# A minibinder against a plasmid-maintenance killer protein

Target, the plasmid-maintenance system killer protein of Ligilactobacillus salivarius: MELTFADKNTEMIYKKKFSKKIPHQIQKTAYKKLALLDEADSVGDLKAIPSNRLEFLKGSMKGGKKNKYSIRVNKQYRILFEYIADMFCNVELVDYHI

Starting minibinder, 91 residues: NDEEEAIIRELREVADEVRRKFKGDSEINEIIARLMRASNLAEMEPRLLELMRVLQEAASGKKSGVSPAELSELLKRLKKVFKALQRLRRQ

Modelled complex:
Amino acid sequence: MELTFADKNTEMIYKKKFSKKIPHQIQKTAYKKLALLDEADSVGDLKAIPSNRLEFLKGSMKGGKKNKYSIRVNKQYRILFEYIADMFCNVELVDYHI
Amino acid sequence: NDEEEAIIRELREVADEVRRKFKGDSEINEIIARLMRASNLAEMEPRLLELMRVLQEAASGKKSGVSPAELSELLKRLKKVFKALQRLRRQ
Repeated sequence: MELTFADKNTEMIYKKKFSKKIPHQIQKTAYKKLALLDEADSVGDLKAIPSNRLEFLKGSMKGGKKNKYSIRVNKQYRILFEYIADMFCNVELVDYHI
Repeated sequence: NDEEEAIIRELREVADEVRRKFKGDSEINEIIARLMRASNLAEMEPRLLELMRVLQEAASGKKSGVSPAELSELLKRLKKVFKALQRLRRQ
């Protein structure tokens, strides 16, 4: 399945390029999770893997009308995305530390 | 070029069908207007994605009389255009 990215750092990680913004250890784990998105046929495939801790987040931090999914990279980082027309869109690695 | 022109033609045709099936939906019509006023492929791509998002949400919200099958076909055609735009932008 083809991916679209919300930011350049996430796209660089997907392409196995070094990003200065994100710790190297996190980039390795994030790459593995991005590869899961690439191979998935639907959101259901992601939900079937418990370590993803798939969540549906109602609304965005701004704009309010975007419904995003979240999967876990580690205790601090998650990957957010939209699921539109069977595509994973606006894929973004975010610091989700609360 | 010929590929770009064919893609824009298909987009226009699908957008016209969406406008007819969602007649009176001001949000969808506004998005289509912005999409068709895009001056380059870089502007067009995110606006097309926005249209696809809103159409998909309309199906789940029971906002129109458009059947699930009709909506699925429209989204499939739009997805094909979206992927073609992405390929052209990468060149």

The site includes target strand residues Y83, I84, M87 and C89, the turn at A85 and D86, and the target's N-terminal stretch. Binder helices 3 and 4 face it. All structures and binding outcomes here come from computation, not measurement.

Target residues are marked as such, and all others are the binder's. Each variant is compared with the parent sequence, the best design so far, which changes only where stated.

## The target's turn and neighbouring strands

Q: Is A15L+R37K+Q56E favourable for binding? A15 and R37 make no lasting target contact, while Q56 rests on target I84 and hydrogen-bonds to the backbone of target Y83 and A85.

A: No, it is predicted to be unfavourable. L15 and K37 still make no lasting contact, and E56 keeps only the bond to target A85. The lost contacts may matter, but so may effects on the binder's fold.

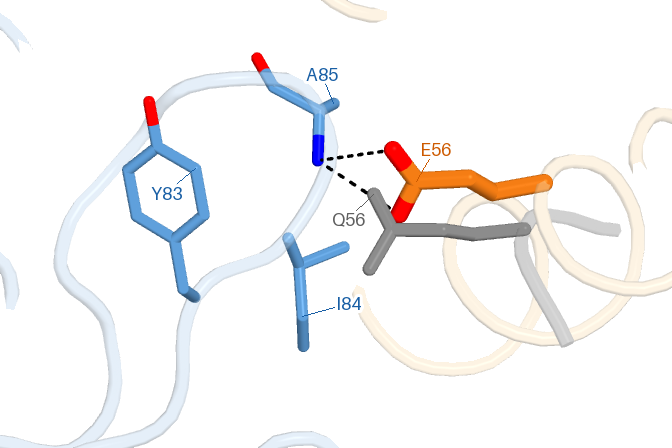
Q56E near target Y83, I84 and A85, with the old side chain gray, the new one orange and target residues blue. Dashes in these pictures mark polar contacts in a single prediction; the text counts only contacts that most of the models share.

Q: Does R53P+K79M retain less affinity than the parent sequence? R53 forms a salt bridge with target E82 and lies against target I84, while K79 bonds to the target's A85 backbone and touches target M87.

A: Yes, far less is predicted, and no reliable binding mode emerges. Proline probably disrupts helix 3, and methionine's side chain cannot donate lysine's hydrogen bond.

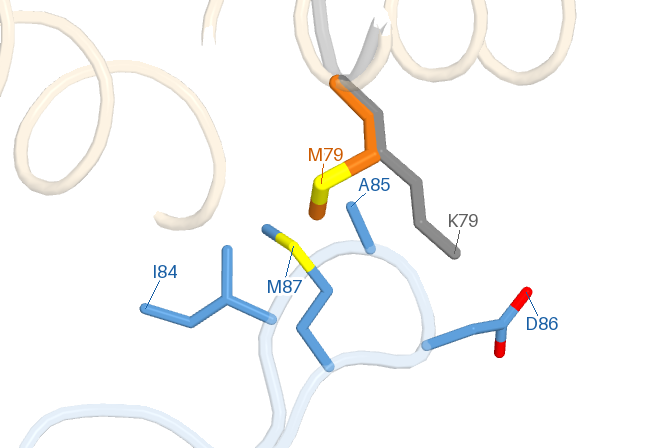
K79M overlaid on the parent's pose, near target A85 and M87.

Q: How would you describe the impact of Q56E+F82Y+K83L? Q56 contacts target Y83, I84 and A85, F82 sits against target T4 and M87, and K83 grazes target E2 and M87.

A: Positive, by prediction, and this becomes the parent sequence. Y82 keeps the ring's contacts, reaches target C89 and hydrogen-bonds to target T4. L83 settles against target E2 and M87, the binder shifts, and Q86 meets target T4. E56 again bonds only to target A85, so the gain plausibly comes from the closer fit of helix 4.

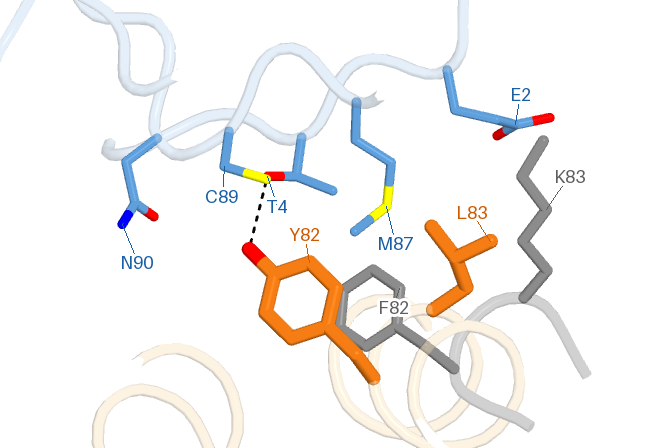
F82Y+K83L beside target E2, T4, M87 and C89.

Q: How does L49N+R53Y+E56M affect the thermodynamic favourability of binding? L49 covers target I84 and C89, R53 leans on target I84, and E56 bonds to the target's A85 backbone.

A: It goes down sharply in the model, leaving the binder's placement uncertain. A polar amide may suit the nonpolar strand surface poorly, though all three changes could contribute.

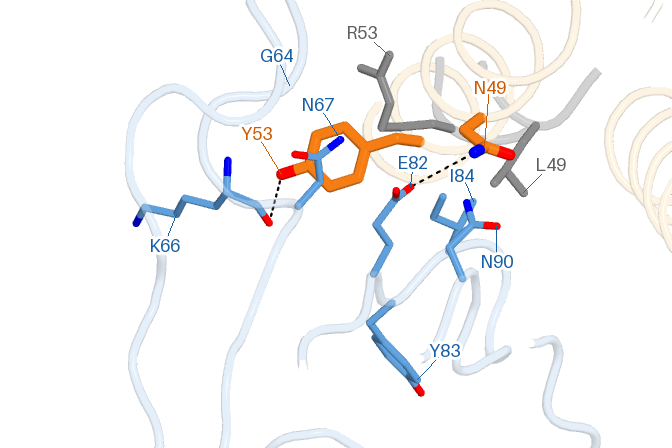
L49N+R53Y near target K66, N67, E82 and I84.

## The target's N-terminal stretch

Q: Does L49D+Q86N+R90I cost us any binding? L49 contacts target I84 and C89, and Q86 touches target T4. R90 bonds to the target's F5 backbone and forms a salt bridge with target E11.

A: Yes, much of the predicted binding is lost, with no dependable pose. Burying aspartate's charge is probably costly, and isoleucine cannot make arginine's polar contacts.

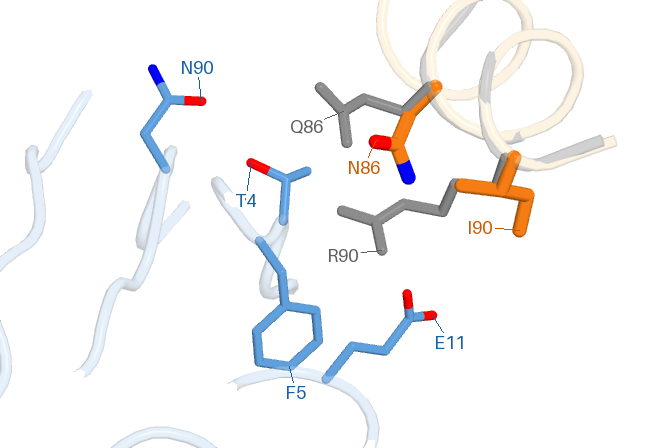
Q86N+R90I overlaid on the parent's pose, near target T4, F5 and E11.

Q: Could you say whether P46Q+R90F is favourable? P46 has no lasting target contact, while R90 links to target F5 and E11.

A: Yes, it is computed to be favourable, and both substitutions carry forward. F90 spreads over target F5, D7, K8 and E11, and Q46 brushes target N90. M52 now meets target M87, and Q86 bonds to the target's F5 backbone. Together these contacts seem to outweigh the lost salt bridge.

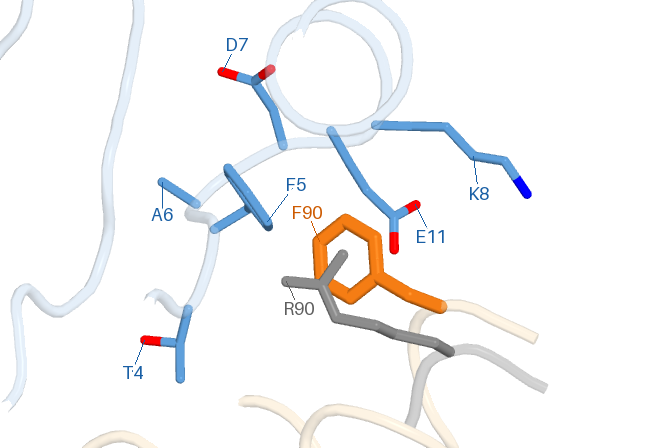
R90F beside target F5, D7, K8 and E11.

Q: Does R53H+Y82Q+F90N retain less affinity? In this parent sequence, R53 pairs with target E82 and touches target I84. Y82 contacts target T4, M87 and C89, and F90 covers target F5, D7, K8 and E11.

A: Yes, much less is expected, and the model finds no convincing complex. Replacing two aromatic rings with smaller amides probably removes too much packing.

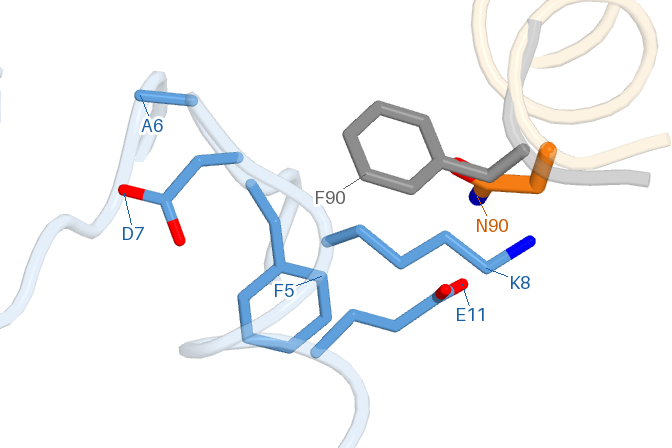
F90N overlaid on the parent's pose, near target F5, D7, K8 and E11.

Q: What is the impact of R53A+Q86D+F90L? R53 contacts target E82 and I84, Q86 meets target T4 and the target's F5 backbone, and F90 lies along the N-terminal stretch.

A: Negligible, by prediction, so the parent sequence stays. A53 only skims target N67 and I84, D86 keeps target T4 but loses the backbone bond, and L90 makes a backbone hydrogen bond to target K8. The salt bridge at position 53 appears dispensable here.

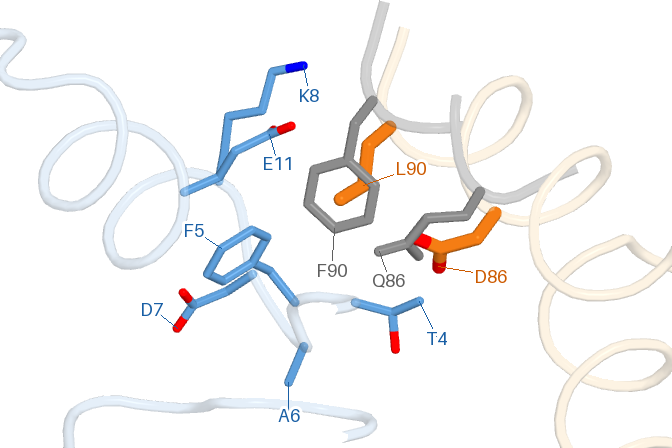
Q86D+F90L near target T4, F5 and K8.

## Around target M87 and T4

Q: How is the favourability of binding affected by E56K+K79N+Q86H? E56 and K79 both bond to the target's A85 backbone, K79 also touches target M87, and Q86 contacts target T4 and F5.

A: It falls steeply in the calculation, with no trustworthy pose. Asparagine may be too short to reach the turn, and the charge reversal at position 56 could disturb the same spot.

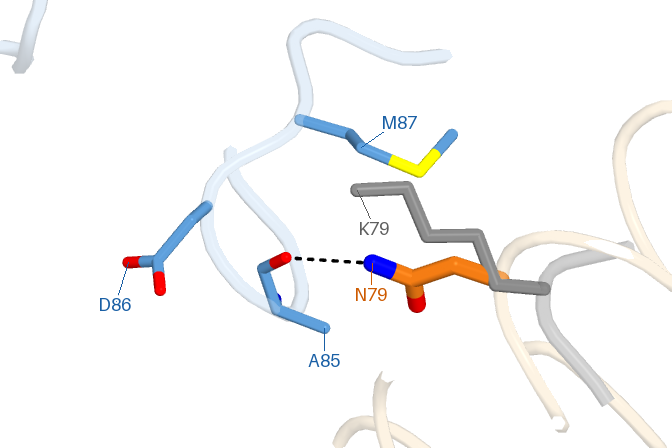
K79N beside target A85, D86 and M87.

Q: Does L49V+K79W+Q86L cost us anything? L49 rests on target I84 and C89, K79 contacts target A85 and M87, and Q86 meets target T4 and F5.

A: Yes, the predicted loss is large, and the binder has no clear placement. Valine has less reach than leucine, tryptophan may crowd the turn, and leucine's side chain cannot hydrogen-bond to target F5.

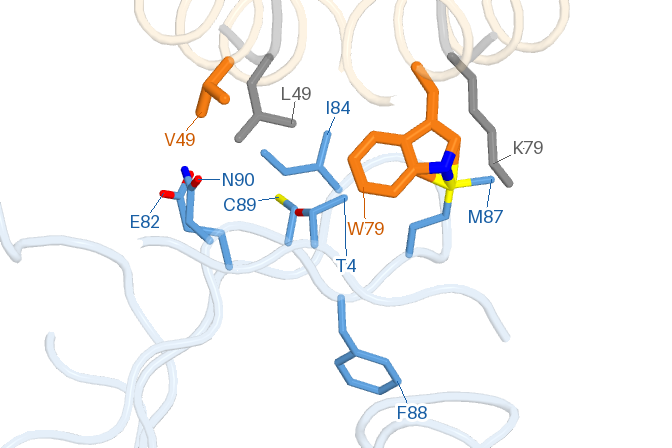
L49V+K79W near target I84, M87 and C89.

Q: Is L49V+M52S+Y82R a favourable change? L49 covers target I84 and C89, M52 touches target M87, and Y82 contacts target T4, M87 and C89.

A: No, it is modelled as strongly unfavourable, without a reliable complex. Shrinking two nonpolar side chains and adding a charge probably spoils the hydrophobic cover over the strands.

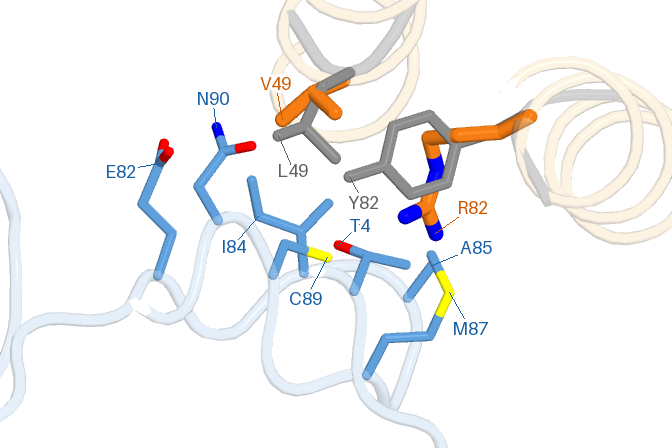
L49V+Y82R overlaid on the parent's pose, near target T4, I84, M87 and C89.

Q: Does M52K+E56M+Y82I retain less affinity? M52 and Y82 both touch target M87, Y82 also meets target T4 and C89, and E56 bonds to target A85.

A: Yes, predicted affinity is far lower, and the pose is unresolved. Lysine may bring charge against target M87, while the other substitutions remove hydrogen-bonding groups.

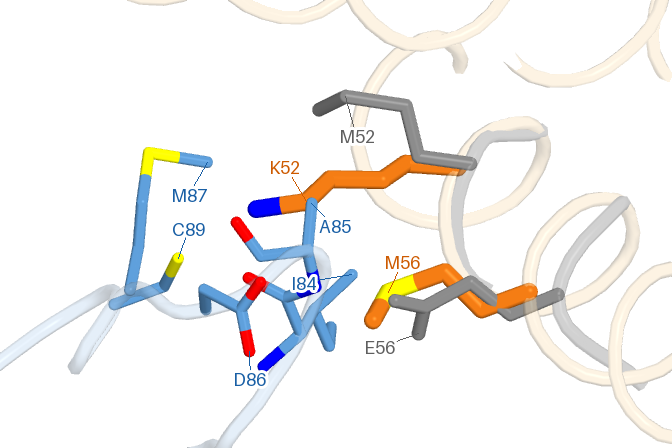
M52K+E56M overlaid on the parent's pose, near target A85 and M87.

Q: How would you describe the impact of K79L+L83H+Q86M? K79 contacts target A85 and M87, L83 lies against target E2 and M87, and Q86 meets target T4 and F5.

A: Strongly negative in the model, which cannot place the binder with confidence. Losing side chains that bond to the target's backbone may be responsible, as may the more polar histidine beside target M87.

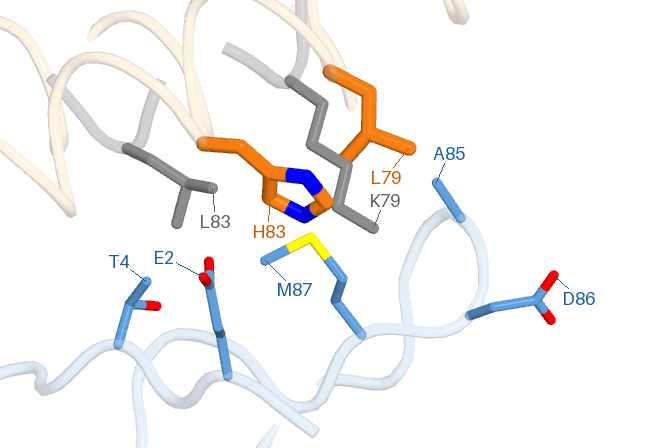
K79L+L83H near target E2, A85 and M87.

## Along helix 4 and across to helix 3

Q: What does L49G+Q86R do to the favourability of binding? L49 sits on target I84 and C89, while Q86 touches target T4 and bonds to the target's F5 backbone.

A: It is computed to drop greatly, with no convincing pose. Glycine removes the nonpolar side chain and may loosen helix 3, though arginine's effect cannot be separated out.

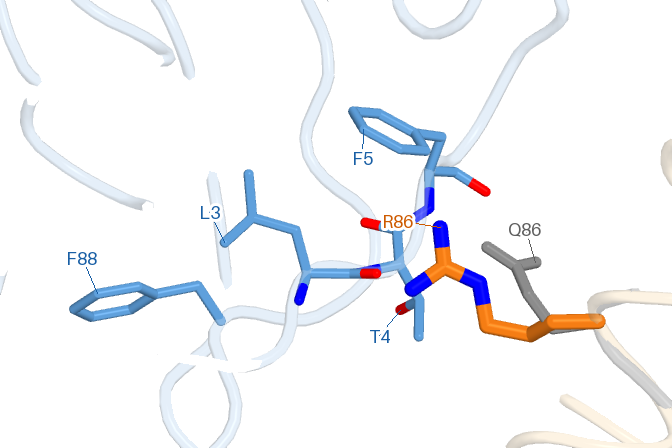
Q86R overlaid on the parent's pose, near target T4 and F5.

Q: Does Y82W+L83I+R89E cost us binding? Y82 contacts target T4, M87 and C89, L83 touches target E2 and M87, and R89 grazes target F5 and A6.

A: Yes, a heavy loss is predicted, and no dependable complex appears. The larger ring and beta-branched isoleucine may fit poorly around target M87, suggesting that shape matters as well as hydrophobicity.

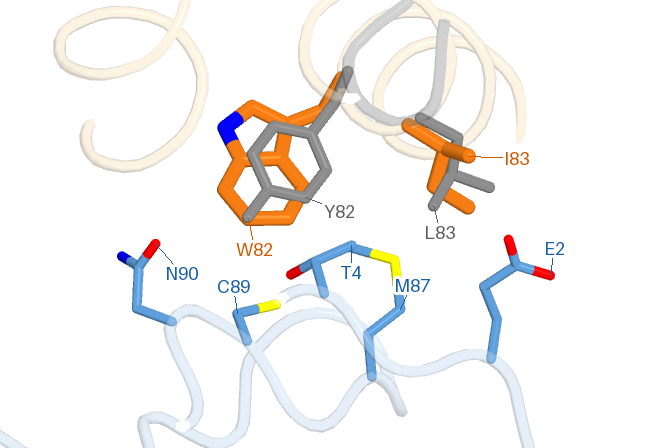
Y82W+L83I near target E2, T4, M87 and C89.

Q: Could you say whether Q86Y+R89S+F90R is favourable? Q86 contacts target T4 and F5, R89 brushes target F5 and A6, and F90 covers target F5, D7, K8 and E11.

A: Yes, it is predicted to be favourable, and all three substitutions are kept. Y86 retains the packing on target T4 and the bond to the target's F5 backbone, while S89 makes no lasting contact. R90 regains its bond to target F5 and its salt bridge with target E11, and Q46 now hydrogen-bonds to target N90. Since arginine gives way to phenylalanine in an earlier improvement, its value may depend on its neighbours.

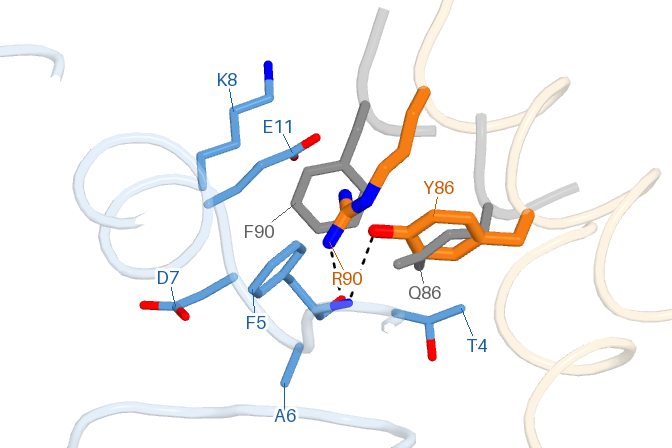
Q86Y+F90R beside target T4, F5 and E11.

## What this target wants from a binder

The best design overall: NDEEEAIIRELREVADEVRRKFKGDSEINEIIARLMRASNLAEMEQRLLELMRVLEEAASGKKSGVSPAELSELLKRLKKVYLALYRLSRQ

It carries P46Q+Q56E+F82Y+K83L+Q86Y+R89S and is predicted to bind far better than the start. Its confidently modelled interface also includes a salt bridge from R87 to target E2.

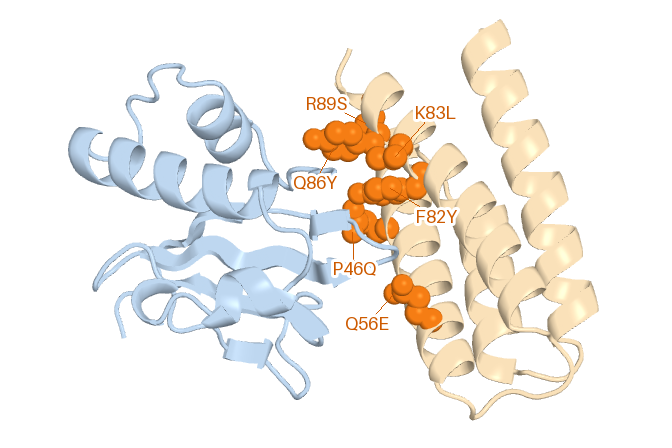
The final complex, with the target pale blue, the binder pale orange and side chains that differ from the start as orange spheres.

Every variant combines substitutions, so preferences at single positions are inferences. The predictions favour nonpolar cover over target I84, M87 and C89, supplied by L49, M52, L83 and Y82, which also hydrogen-bonds to target T4. Around this centre they favour polar contacts: E56 and K79 at the target's A85 backbone, tyrosine or glutamine at position 86 for the target's F5 backbone, and Q46 at target N90.

The edges look more tolerant. Position 90 accommodates arginine, phenylalanine or leucine in suitable company, and position 53 can accept alanine. The predictions argue against smaller or polar residues at position 49, replacing M52, K79 or Y82 with the alternatives tried, and proline within helix 3.